# Mutations in a minibinder against a bacterial short-chain dehydrogenase/reductase

The target was a bacterial oxidoreductase of the short-chain dehydrogenase/reductase family.

Target sequence: MTKRGYENQVVWIVGASSGIGLSLARDLSARGAILALSARRKDDLERIAAELGPQHRVFALDVTNADAVMRTAQAIRAAFGRIDRVIYLAAAYVPMKMDSLDIAVSGEIVSVNLMGAFNLVHAVFPILKEQPENSQIALCGSVAGYIGLPKGQPYSATKAAIINLAETLRAECDNHIDVKLISPGFVRTPLTEKNEFTMPALMEAEQAASAIADGLLSRRFEIHFPKALTVPMKMLRALPYGLSLRLMRMIKT

Starting binder sequence: DDDDDRERYMAELFRIFAELMEMARNGEIDDDDEVDRLAREFLDTMSALLGGHPNLHEYFLIAEYAFVNDDGDEAAFRAALRFLRQ

Predicted complex (target, then binder):
Amino acid sequence: MTKRGYENQVVWIVGASSGIGLSLARDLSARGAILALSARRKDDLERIAAELGPQHRVFALDVTNADAVMRTAQAIRAAFGRIDRVIYLAAAYVPMKMDSLDIAVSGEIVSVNLMGAFNLVHAVFPILKEQPENSQIALCGSVAGYIGLPKGQPYSATKAAIINLAETLRAECDNHIDVKLISPGFVRTPLTEKNEFTMPALMEAEQAASAIADGLLSRRFEIHFPKALTVPMKMLRALPYGLSLRLMRMIKT
Amino acid sequence: DDDDDRERYMAELFRIFAELMEMARNGEIDDDDEVDRLAREFLDTMSALLGGHPNLHEYFLIAEYAFVNDDGDEAAFRAALRFLRQ
């Protein structure tokens, strides 16, 4: 009998302590998933696990440390016997202009957003290929990766790279390893709630988590939301450069 | 209401996109006046679809920053806001 939901599935959430990762942990737990929760701060993860139940386990992790990622993947496998889904949501973002880049901060952003994803793939692929069960890898891109945004680097470039990596993984993976790309747009957060903006296109975090959880069960490669943002950004991406770059110059101020 | 408005704006975006793609297929994108008109119309319609924020670029970057850095450093958020508005 094939289960199509999350009941008793082992789900590794990397970036679980805040934002969409926290909301997703809550949503998947409510659907019966058994969670391996990873983020940098152990105390944050322990509070989440206490909220969600004793079946969940905490694995504090610096994704930029390749050996630590490898050891964590093995520890999860040892603790639960298998890994059914891996969801990589860790990200760093500091806006910069190209004429005044902070190279040290840029290096850290690349290390978290891109090398961290490679470290994860490196660690989990042998496990998932060996397992007889169907499994899934989900990487988190962004609408910022669809086209280069002024002041959005190096973040925008790292998200374009994640989109490209997810495409390669989908093309190379065996049929029993499903590959997903999550392309979130805008989700309400405590910072946006402090009311410098009216943002009617923002999704509530619970709605975004539900969209991801539903999308991970679907046959579609890309989970993108909200459509009011992602569809126009996809249109911009589809234009030839003679048009798209013109629009990008006009979008700033 | 919101759903009806979003459907109208989305339909308008598809119309403008189709027109821009047709101009590109016909080699007409050197017509700066017409391309600029359509490009402005696209961006204005996109802004309306997203609630009418007066600076679409600023809206994108601030929303993305808050999404990634949601762990509550308000001083850093305000510094990022000042930078993005320059």

All structures and effects described here were computed, and none was measured.

## Trial 1: Ile29→Thr + Ala63→Arg + Leu81→Val

Predicted affinity fell sharply from that of the starting design, which remained the reference. Binder Ala63 had rested against target Phe186, whereas the much longer arginine lay against target Tyr93 in a shifted pose, suggesting too little room at the original site. Thr29 kept target Leu243 but lost Gly242 and a backbone hydrogen bond to Arg246. Val81 reached target Val105.

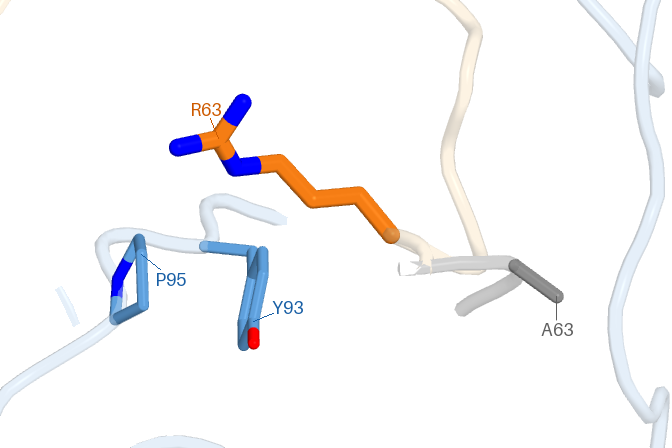
Ala63→Arg near target Tyr93 and Pro95, with the old binder laid onto the new pose (old side chain gray, new one orange, target residues blue). Here and below, any dashes link polar atoms that lie close in one sampled model; a bond that most other predictions lack is treated as absent in the text.

## Trial 2: Phe42→Met + Leu49→Phe + Ile62→Val

These mutations produced a predicted loss. Phe42, in binder helix 2, had spanned target Pro232, Met235, Leu236 and Leu247, but methionine reached only the leucines. A broad ring probably covered this nonpolar patch better than a narrow, flexible chain. Phe49 and Val62 kept their predecessors' partners, target Ala228 and Phe197 respectively.

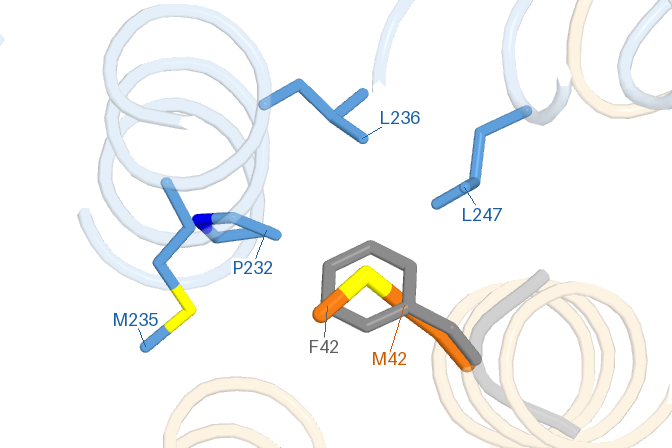
Phe42→Met with target Pro232, Met235, Leu236 and Leu247.

## Trial 3: Glu58→Gln + Tyr59→His + Ala63→Gly + Glu74→Trp

The result was a large predicted loss. In binder helix 3, the smaller, more polar His59 retained target Phe186 but gave up Met199. Gln58 settled against target Phe197, and Gly63 only grazed the surface. In helix 4, position 74 exchanged target Lys194 for Ala92 and Val112. The whole pose moved, so these new contacts may have reflected displacement more than improved fit.

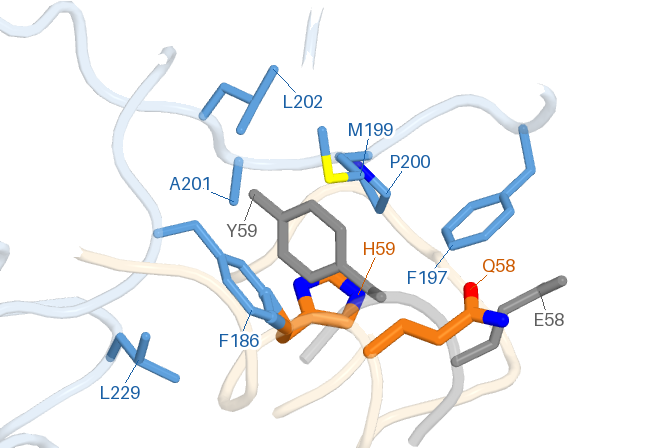
Tyr59→His and Glu58→Gln near target Phe186, Phe197 and Met199.

## Trial 4: Asp31→Tyr + Val68→Thr + Gln86→Trp

Predicted affinity fell with this set. Binder Val68 had been packed among target Ala91, Ala92, Tyr93 and Tyr155. Threonine, similar in shape, replaced the packing on Tyr155 with a hydrogen bond, which may not have repaid the cost of burying a hydroxyl. The terminal Trp86 lay across target Pro150, Lys151 and Lys252 but lost the backbone hydrogen bond to Lys151. Tyr31 merely brushed target Arg246.

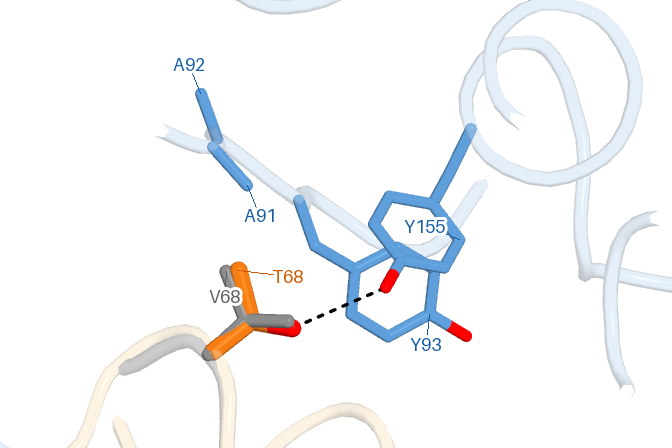
Val68→Thr among target Ala91, Ala92, Tyr93 and Tyr155.

## Trial 5: Leu20→Phe + Glu64→Leu + Phe83→Leu

A predicted loss followed these changes. Glu64, in binder helix 3, had hydrogen-bonded to target Ser142 and Tyr155. Leucine added packing on target Phe186 but could not satisfy those hydroxyls, a plausible cost. Phe83 had covered target Pro95, Met96, Lys97 and Lys151, while Leu83 made only glancing contact. Phe20 extended its position's reach to target Leu247.

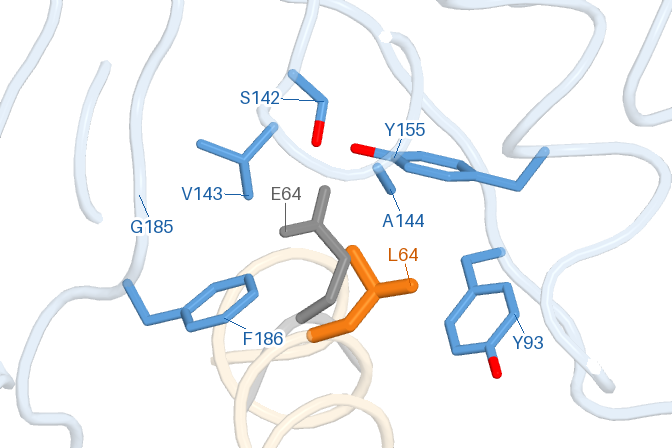
Glu64→Leu near target Ser142, Tyr155 and Phe186.

## Trial 6: Phe17→Trp + Leu49→Val + Ala66→Val + Phe77→Ser

This combination lowered predicted affinity substantially. Trp17, in binder helix 1, hydrogen-bonded to the backbone of target Met235 but lost Ala238. The small, polar Ser77 nearly let go of target Leu191, on which phenylalanine had packed. Val49 stayed on target Ala228, and Val66 pressed against Thr189, Leu191 and Thr192. Lost nonpolar cover or crowding near target Leu191 could have contributed.

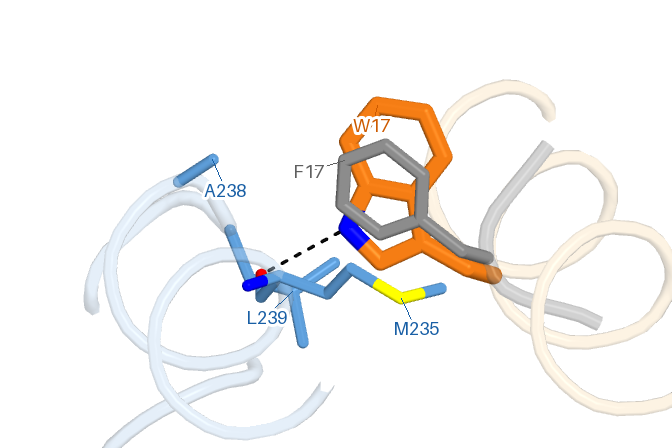
Phe17→Trp beside target Met235, Ala238 and Leu239.

## Trial 7: Met46→Phe + Phe60→Met + Asp70→Pro + Leu81→Val

The variant showed a predicted gain and became the reference, carrying all four mutations forward. Binder Phe46 added target Leu229 to the existing contacts with Pro232 and Met233. Met60 kept target Phe186, Leu229 and Met233, and exchanged Ile251 for Leu149. Moving the ring from helix 3 to helix 2 may have filled this shared hydrophobic surface better.

In a binder loop, Pro70 packed on target Ser18, Gly19 and Thr189 without the aspartate's hydrogen bonds. Val81, also present in trial 1, now reached target Phe197. No single mutation could be credited.

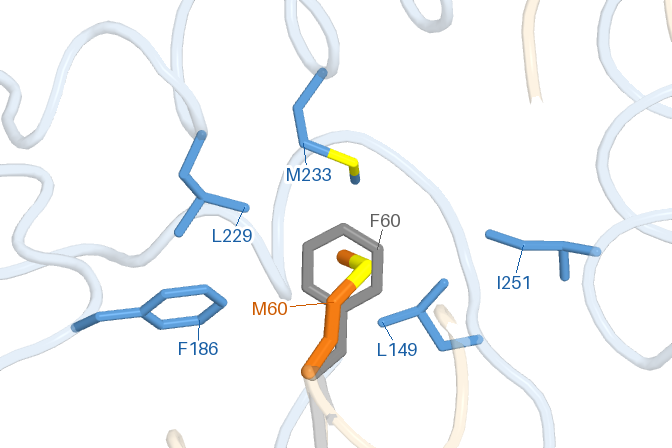
Phe60→Met among target Leu149, Phe186, Leu229, Met233 and Ile251.

## Trial 8: Phe46→Lys + Leu49→Trp + Pro70→His + Phe83→Leu

Predicted affinity dropped steeply against the new reference. The variant could not be placed reliably on the target, so its contacts were unknown. Lys46 put a charge where the binder had met nonpolar target Leu229, Pro232 and Met233, a likely penalty. The other mutations altered positions that had faced target Ala228, the Ser18 loop and the Pro95 loop.

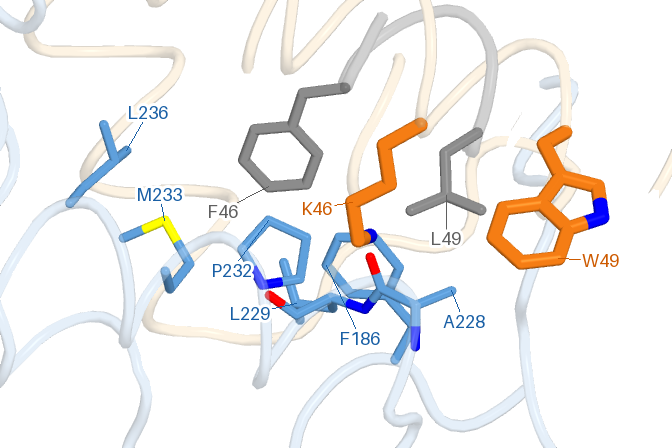
Phe46→Lys and Leu49→Trp near target Ala228, Leu229, Pro232 and Met233, with the variant laid onto the earlier design's pose.

## Trial 9: Asp36→Asn + Phe46→Trp + Leu50→Arg + Val81→Met

Together these gave a predicted loss. Neutral Asn36 gave up the binder's salt bridge from that position to target Arg246. Arg50 lost the leucine's packing on target Phe186, Ala228 and Leu229, a surface probably ill suited to a charge. Trp46 exchanged target Leu229 for Leu236 and hydrogen-bonded to the Ala228 backbone, while Met81 added target Asn195.

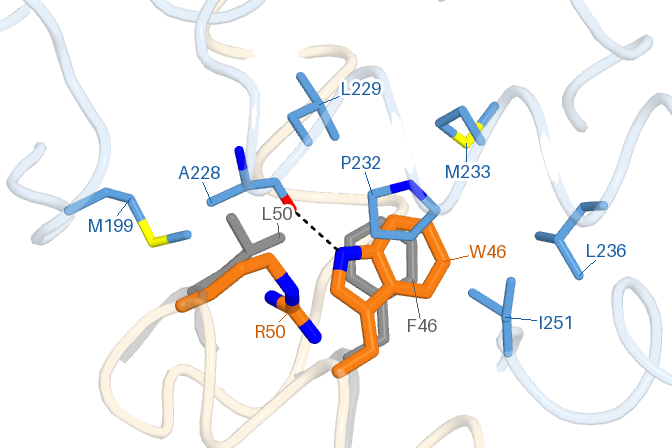
Phe46→Trp and Leu50→Arg near target Ala228, Leu229, Pro232 and Leu236.

## Trial 10: Ile62→Val + Ala63→Gly + Leu84→Ala

Predicted affinity rose, and all three mutations entered the reference. Binder Ile62 had no stable contact in the previous reference, whereas Val62 packed on target Phe197 and Met199. Gly63 only skimmed target Phe186 and Met199. Ala84 lost side-chain packing on target Pro95 and Lys151 but kept its backbone hydrogen bond to Lys151.

Binder His53 and His57 also gained contacts, so the smaller side chains may have let the binder settle more closely. Val62 and Gly63 had each appeared in an earlier predicted loss, suggesting that the accompanying mutations mattered.

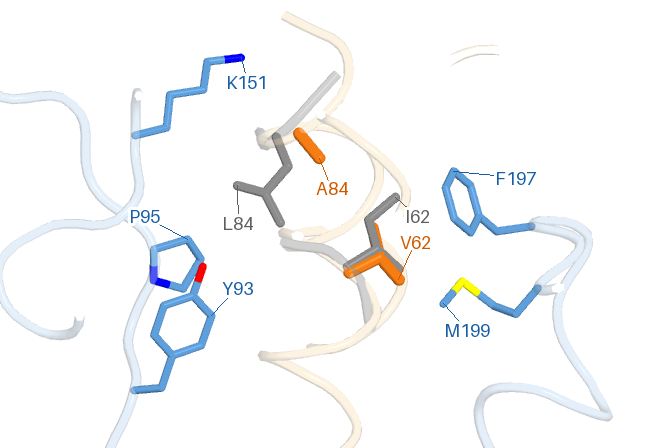
Leu84→Ala and Ile62→Val with target Pro95, Lys151, Phe197 and Met199.

## Trial 11: Phe17→His + Leu43→Ile + Met60→Leu

Predicted affinity was essentially unchanged, and the reference stood. Binder His17 kept target Met235 and Leu239, losing Ala238 but hydrogen-bonding to the Met235 backbone. Ile43 held target Met250 and released Ile251. Leu60 packed on target Phe186 in place of Leu149 and Met233. These modest exchanges may have balanced out.

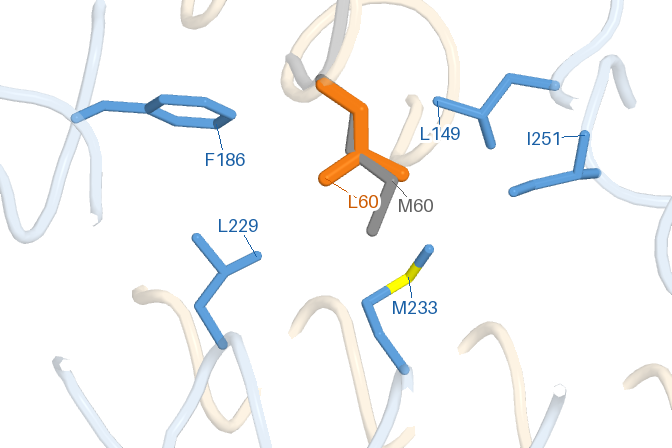
Met60→Leu near target Leu149, Phe186 and Met233.

## Trial 12: Phe17→His + Met60→Leu + Phe67→Ser

Neither a predicted gain nor a loss emerged, so the mutations were not retained. Binder His17 behaved as before, and Leu60 contacted target Leu149 and Phe186. Ser67 gave up the ring's packing on target Ile20, Pro184 and Val187 but hydrogen-bonded to the Val187 backbone. That bond may have compensated, since the aromatic side chain appeared dispensable in this combination.

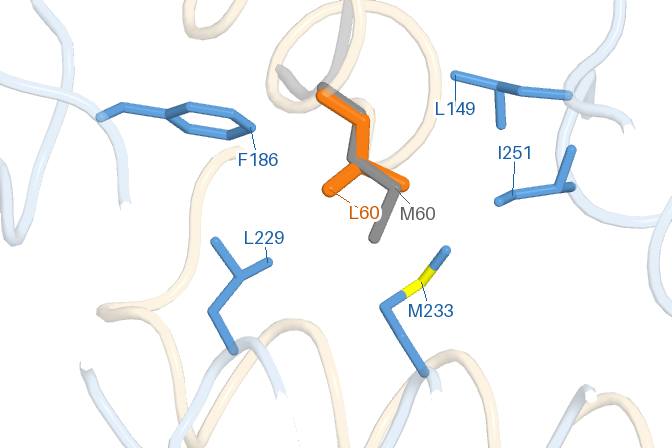
Met60→Leu with target Leu149, Phe186 and Leu229.

## Trial 13: Met10→Phe + Ile29→Leu + Asn55→Trp + Tyr59→Met

These mutations caused a large predicted loss. Binder Tyr59 had packed on target Phe186, Met199 and Pro200 and hydrogen-bonded to the Pro200 backbone. Methionine, lacking both ring and hydroxyl, made little contact, and the pose shifted. As in trial 3, this suggested an anchoring role for the tyrosine. Leu29 lost target Gly242, while Phe10 added target Lys227 and Ala228 and Trp55 packed on Ile251.

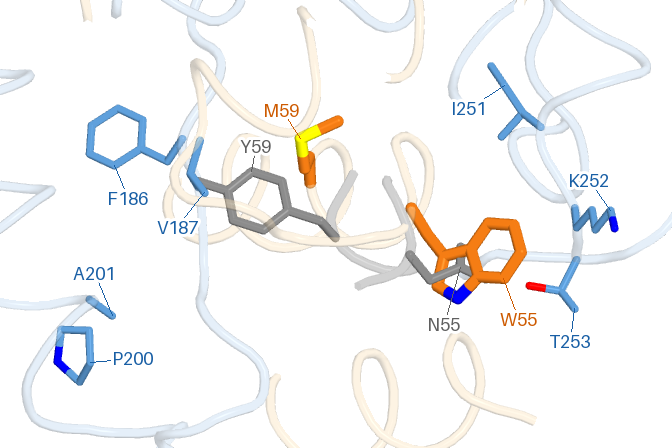
Tyr59→Met and Asn55→Trp near target Phe186, Pro200 and Ile251.

## Trial 14: Ile29→Val + Phe42→Glu + Leu61→Trp

Predicted affinity fell far below the reference. Binder Glu42 retained only target Leu247 and placed a carboxylate on the hydrophobic patch where methionine had also lost contacts. Val29 lost target Gly242. Trp61 kept target Leu149 and Lys151, added Tyr93, Ala144, Gly152 and Tyr155, and hydrogen-bonded to the Pro150 backbone. Any benefit from that wider contact was apparently outweighed.

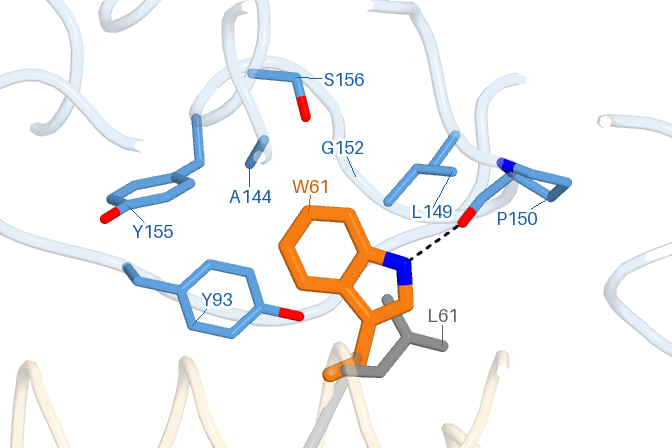
Leu61→Trp among target Tyr93, Ala144, Leu149, Pro150, Gly152 and Tyr155.

## Trial 15: Met10→Ala + Asp36→Asn + Glu58→Asp + Leu61→Lys

The predicted loss from this set was large. Binder Ala10 no longer reached target Val231, Asp58 left target Phe197, and Asn36 again lacked the salt bridge to target Arg246. Lys61 lost target Leu149 and Lys151, perhaps repelled by the latter's like charge. The pose shifted, and binder Glu64 lost its hydrogen bonds to target Ser142 and Tyr155.

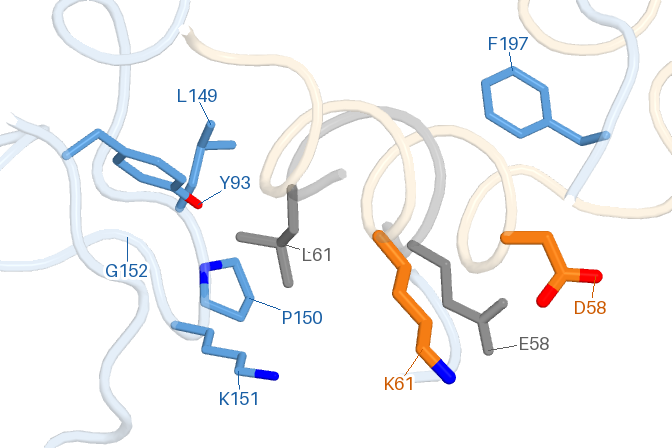
Leu61→Lys and Glu58→Asp near target Leu149, Lys151 and Phe197.

## Trial 16: Ile29→Ala + Met60→Gln + Phe83→Leu

Predicted affinity declined sharply, although the contacts offered little explanation. Binder Leu83 this time preserved all of the phenylalanine's partners. Ala29 lost target Gly242, and Gln60 exchanged target Met233 for Phe186. Leucine had made the same exchange in trial 12 without a predicted loss, so burial of the polar amide was one possible cost.

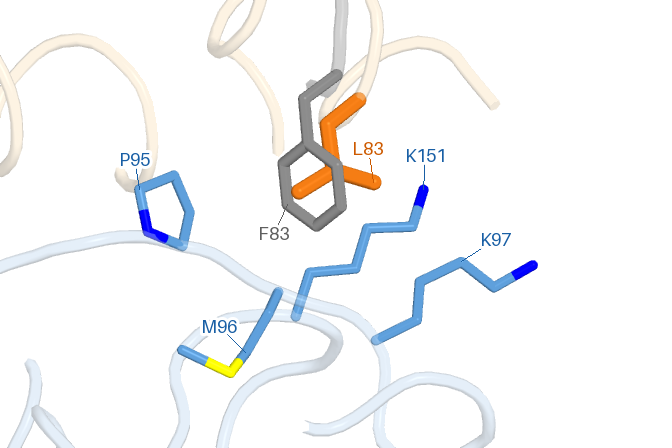
Phe83→Leu with target Pro95, Met96, Lys97 and Lys151.

## Trial 17: Phe46→Arg + Leu49→Tyr + Gly72→Leu

A large predicted loss accompanied these mutations, and the complex was too uncertain to assign contacts. As in trial 8, the binder carried a positive charge at position 46 and a bulky ring at position 49, probably a poor match for the nonpolar target surface from Ala228 to Met233. Leu72 also replaced a loop glycine near target Leu191, which could have strained the binder backbone.

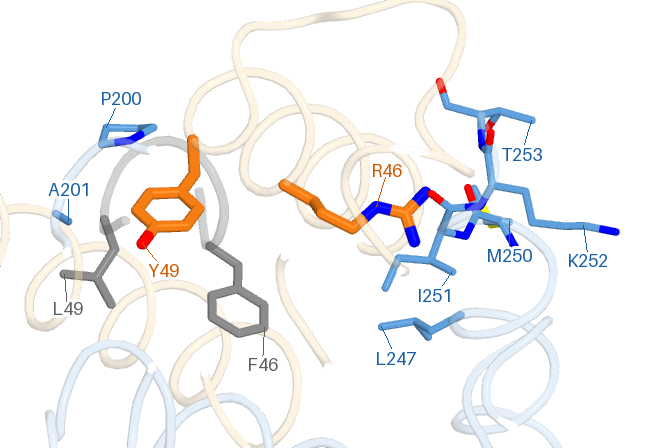
Phe46→Arg and Leu49→Tyr with target Pro200, Ala201, Leu247 and Met250 to Thr253, the variant laid onto the earlier design's pose.

## Trial 18: Asp71→Glu + Phe83→Tyr + Arg85→Gln

Predicted affinity held about level, leaving the reference in place. Binder Tyr83 kept the ring's packing and added hydrogen bonds to the backbone of target Met96, Lys97 and Lys151. These bonds may only have replaced bonds to water, or been offset as Gln85 drew away from target Phe197. Glu71, like the aspartate, hardly met target Ser18.

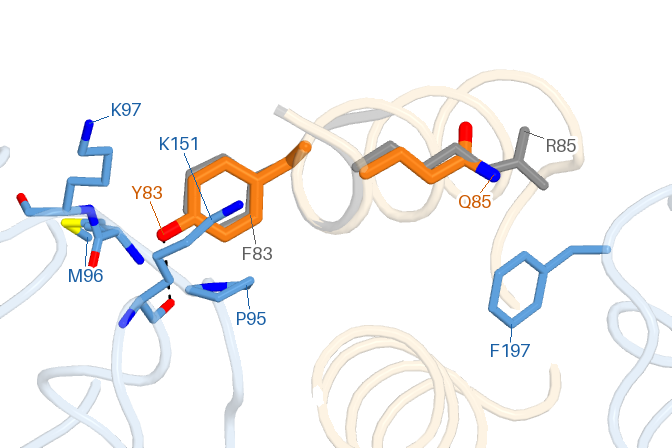
Phe83→Tyr and Arg85→Gln near target Met96, Lys97, Lys151 and Phe197.

## The resulting design

The best design came from trial 10 and combined Met46→Phe + Phe60→Met + Ile62→Val + Ala63→Gly + Asp70→Pro + Leu81→Val + Leu84→Ala. Its predicted affinity exceeded that of the starting design, and its interface was modelled with confidence.

Final binder sequence: DDDDDRERYMAELFRIFAELMEMARNGEIDDDDEVDRLAREFLDTFSALLGGHPNLHEYMLVGEYAFVNPDGDEAAFRAAVRFARQ

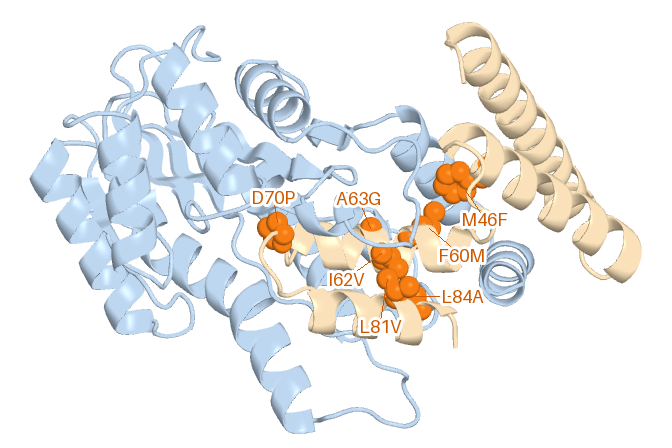
The whole final complex, with the target pale blue, the binder pale orange and side chains that differ from the start as orange spheres.

## What the predictions favored

Every trial combined mutations, so preferences at single positions were inferred. Against the hydrophobic target stretch from Ala228 to Ile251, the predictions favored nonpolar residues from binder helices 1 and 2, notably Phe42, Phe46 and Leu50. Loop residue Ile29 also contributed, and all its replacements lost target Gly242. Asp32 and Asp36 supplied acidic partners for target Arg246.

In binder helix 3, the predictions favored Tyr59 against target Phe186, Met199 and Pro200, methionine or leucine at 60, leucine at 61, and small residues at 62 and 63. Glu64 suited the hydroxyls of target Ser142 and Tyr155, with nonpolar Val68 alongside. In helix 4, phenylalanine or tyrosine at 83 covered the target's Pro95 loop. Binder positions 17 and 67 tolerated histidine and serine, respectively, which hydrogen-bonded to the target backbone.

The changes to avoid, judging by the predicted losses, were charges at binder positions 42, 46, 50 and 61, arginine at 63, polar replacements at 68, and removal of Tyr59, Glu64 or Asp36. Added bulk or extra hydrogen bonds did not reliably raise predicted affinity.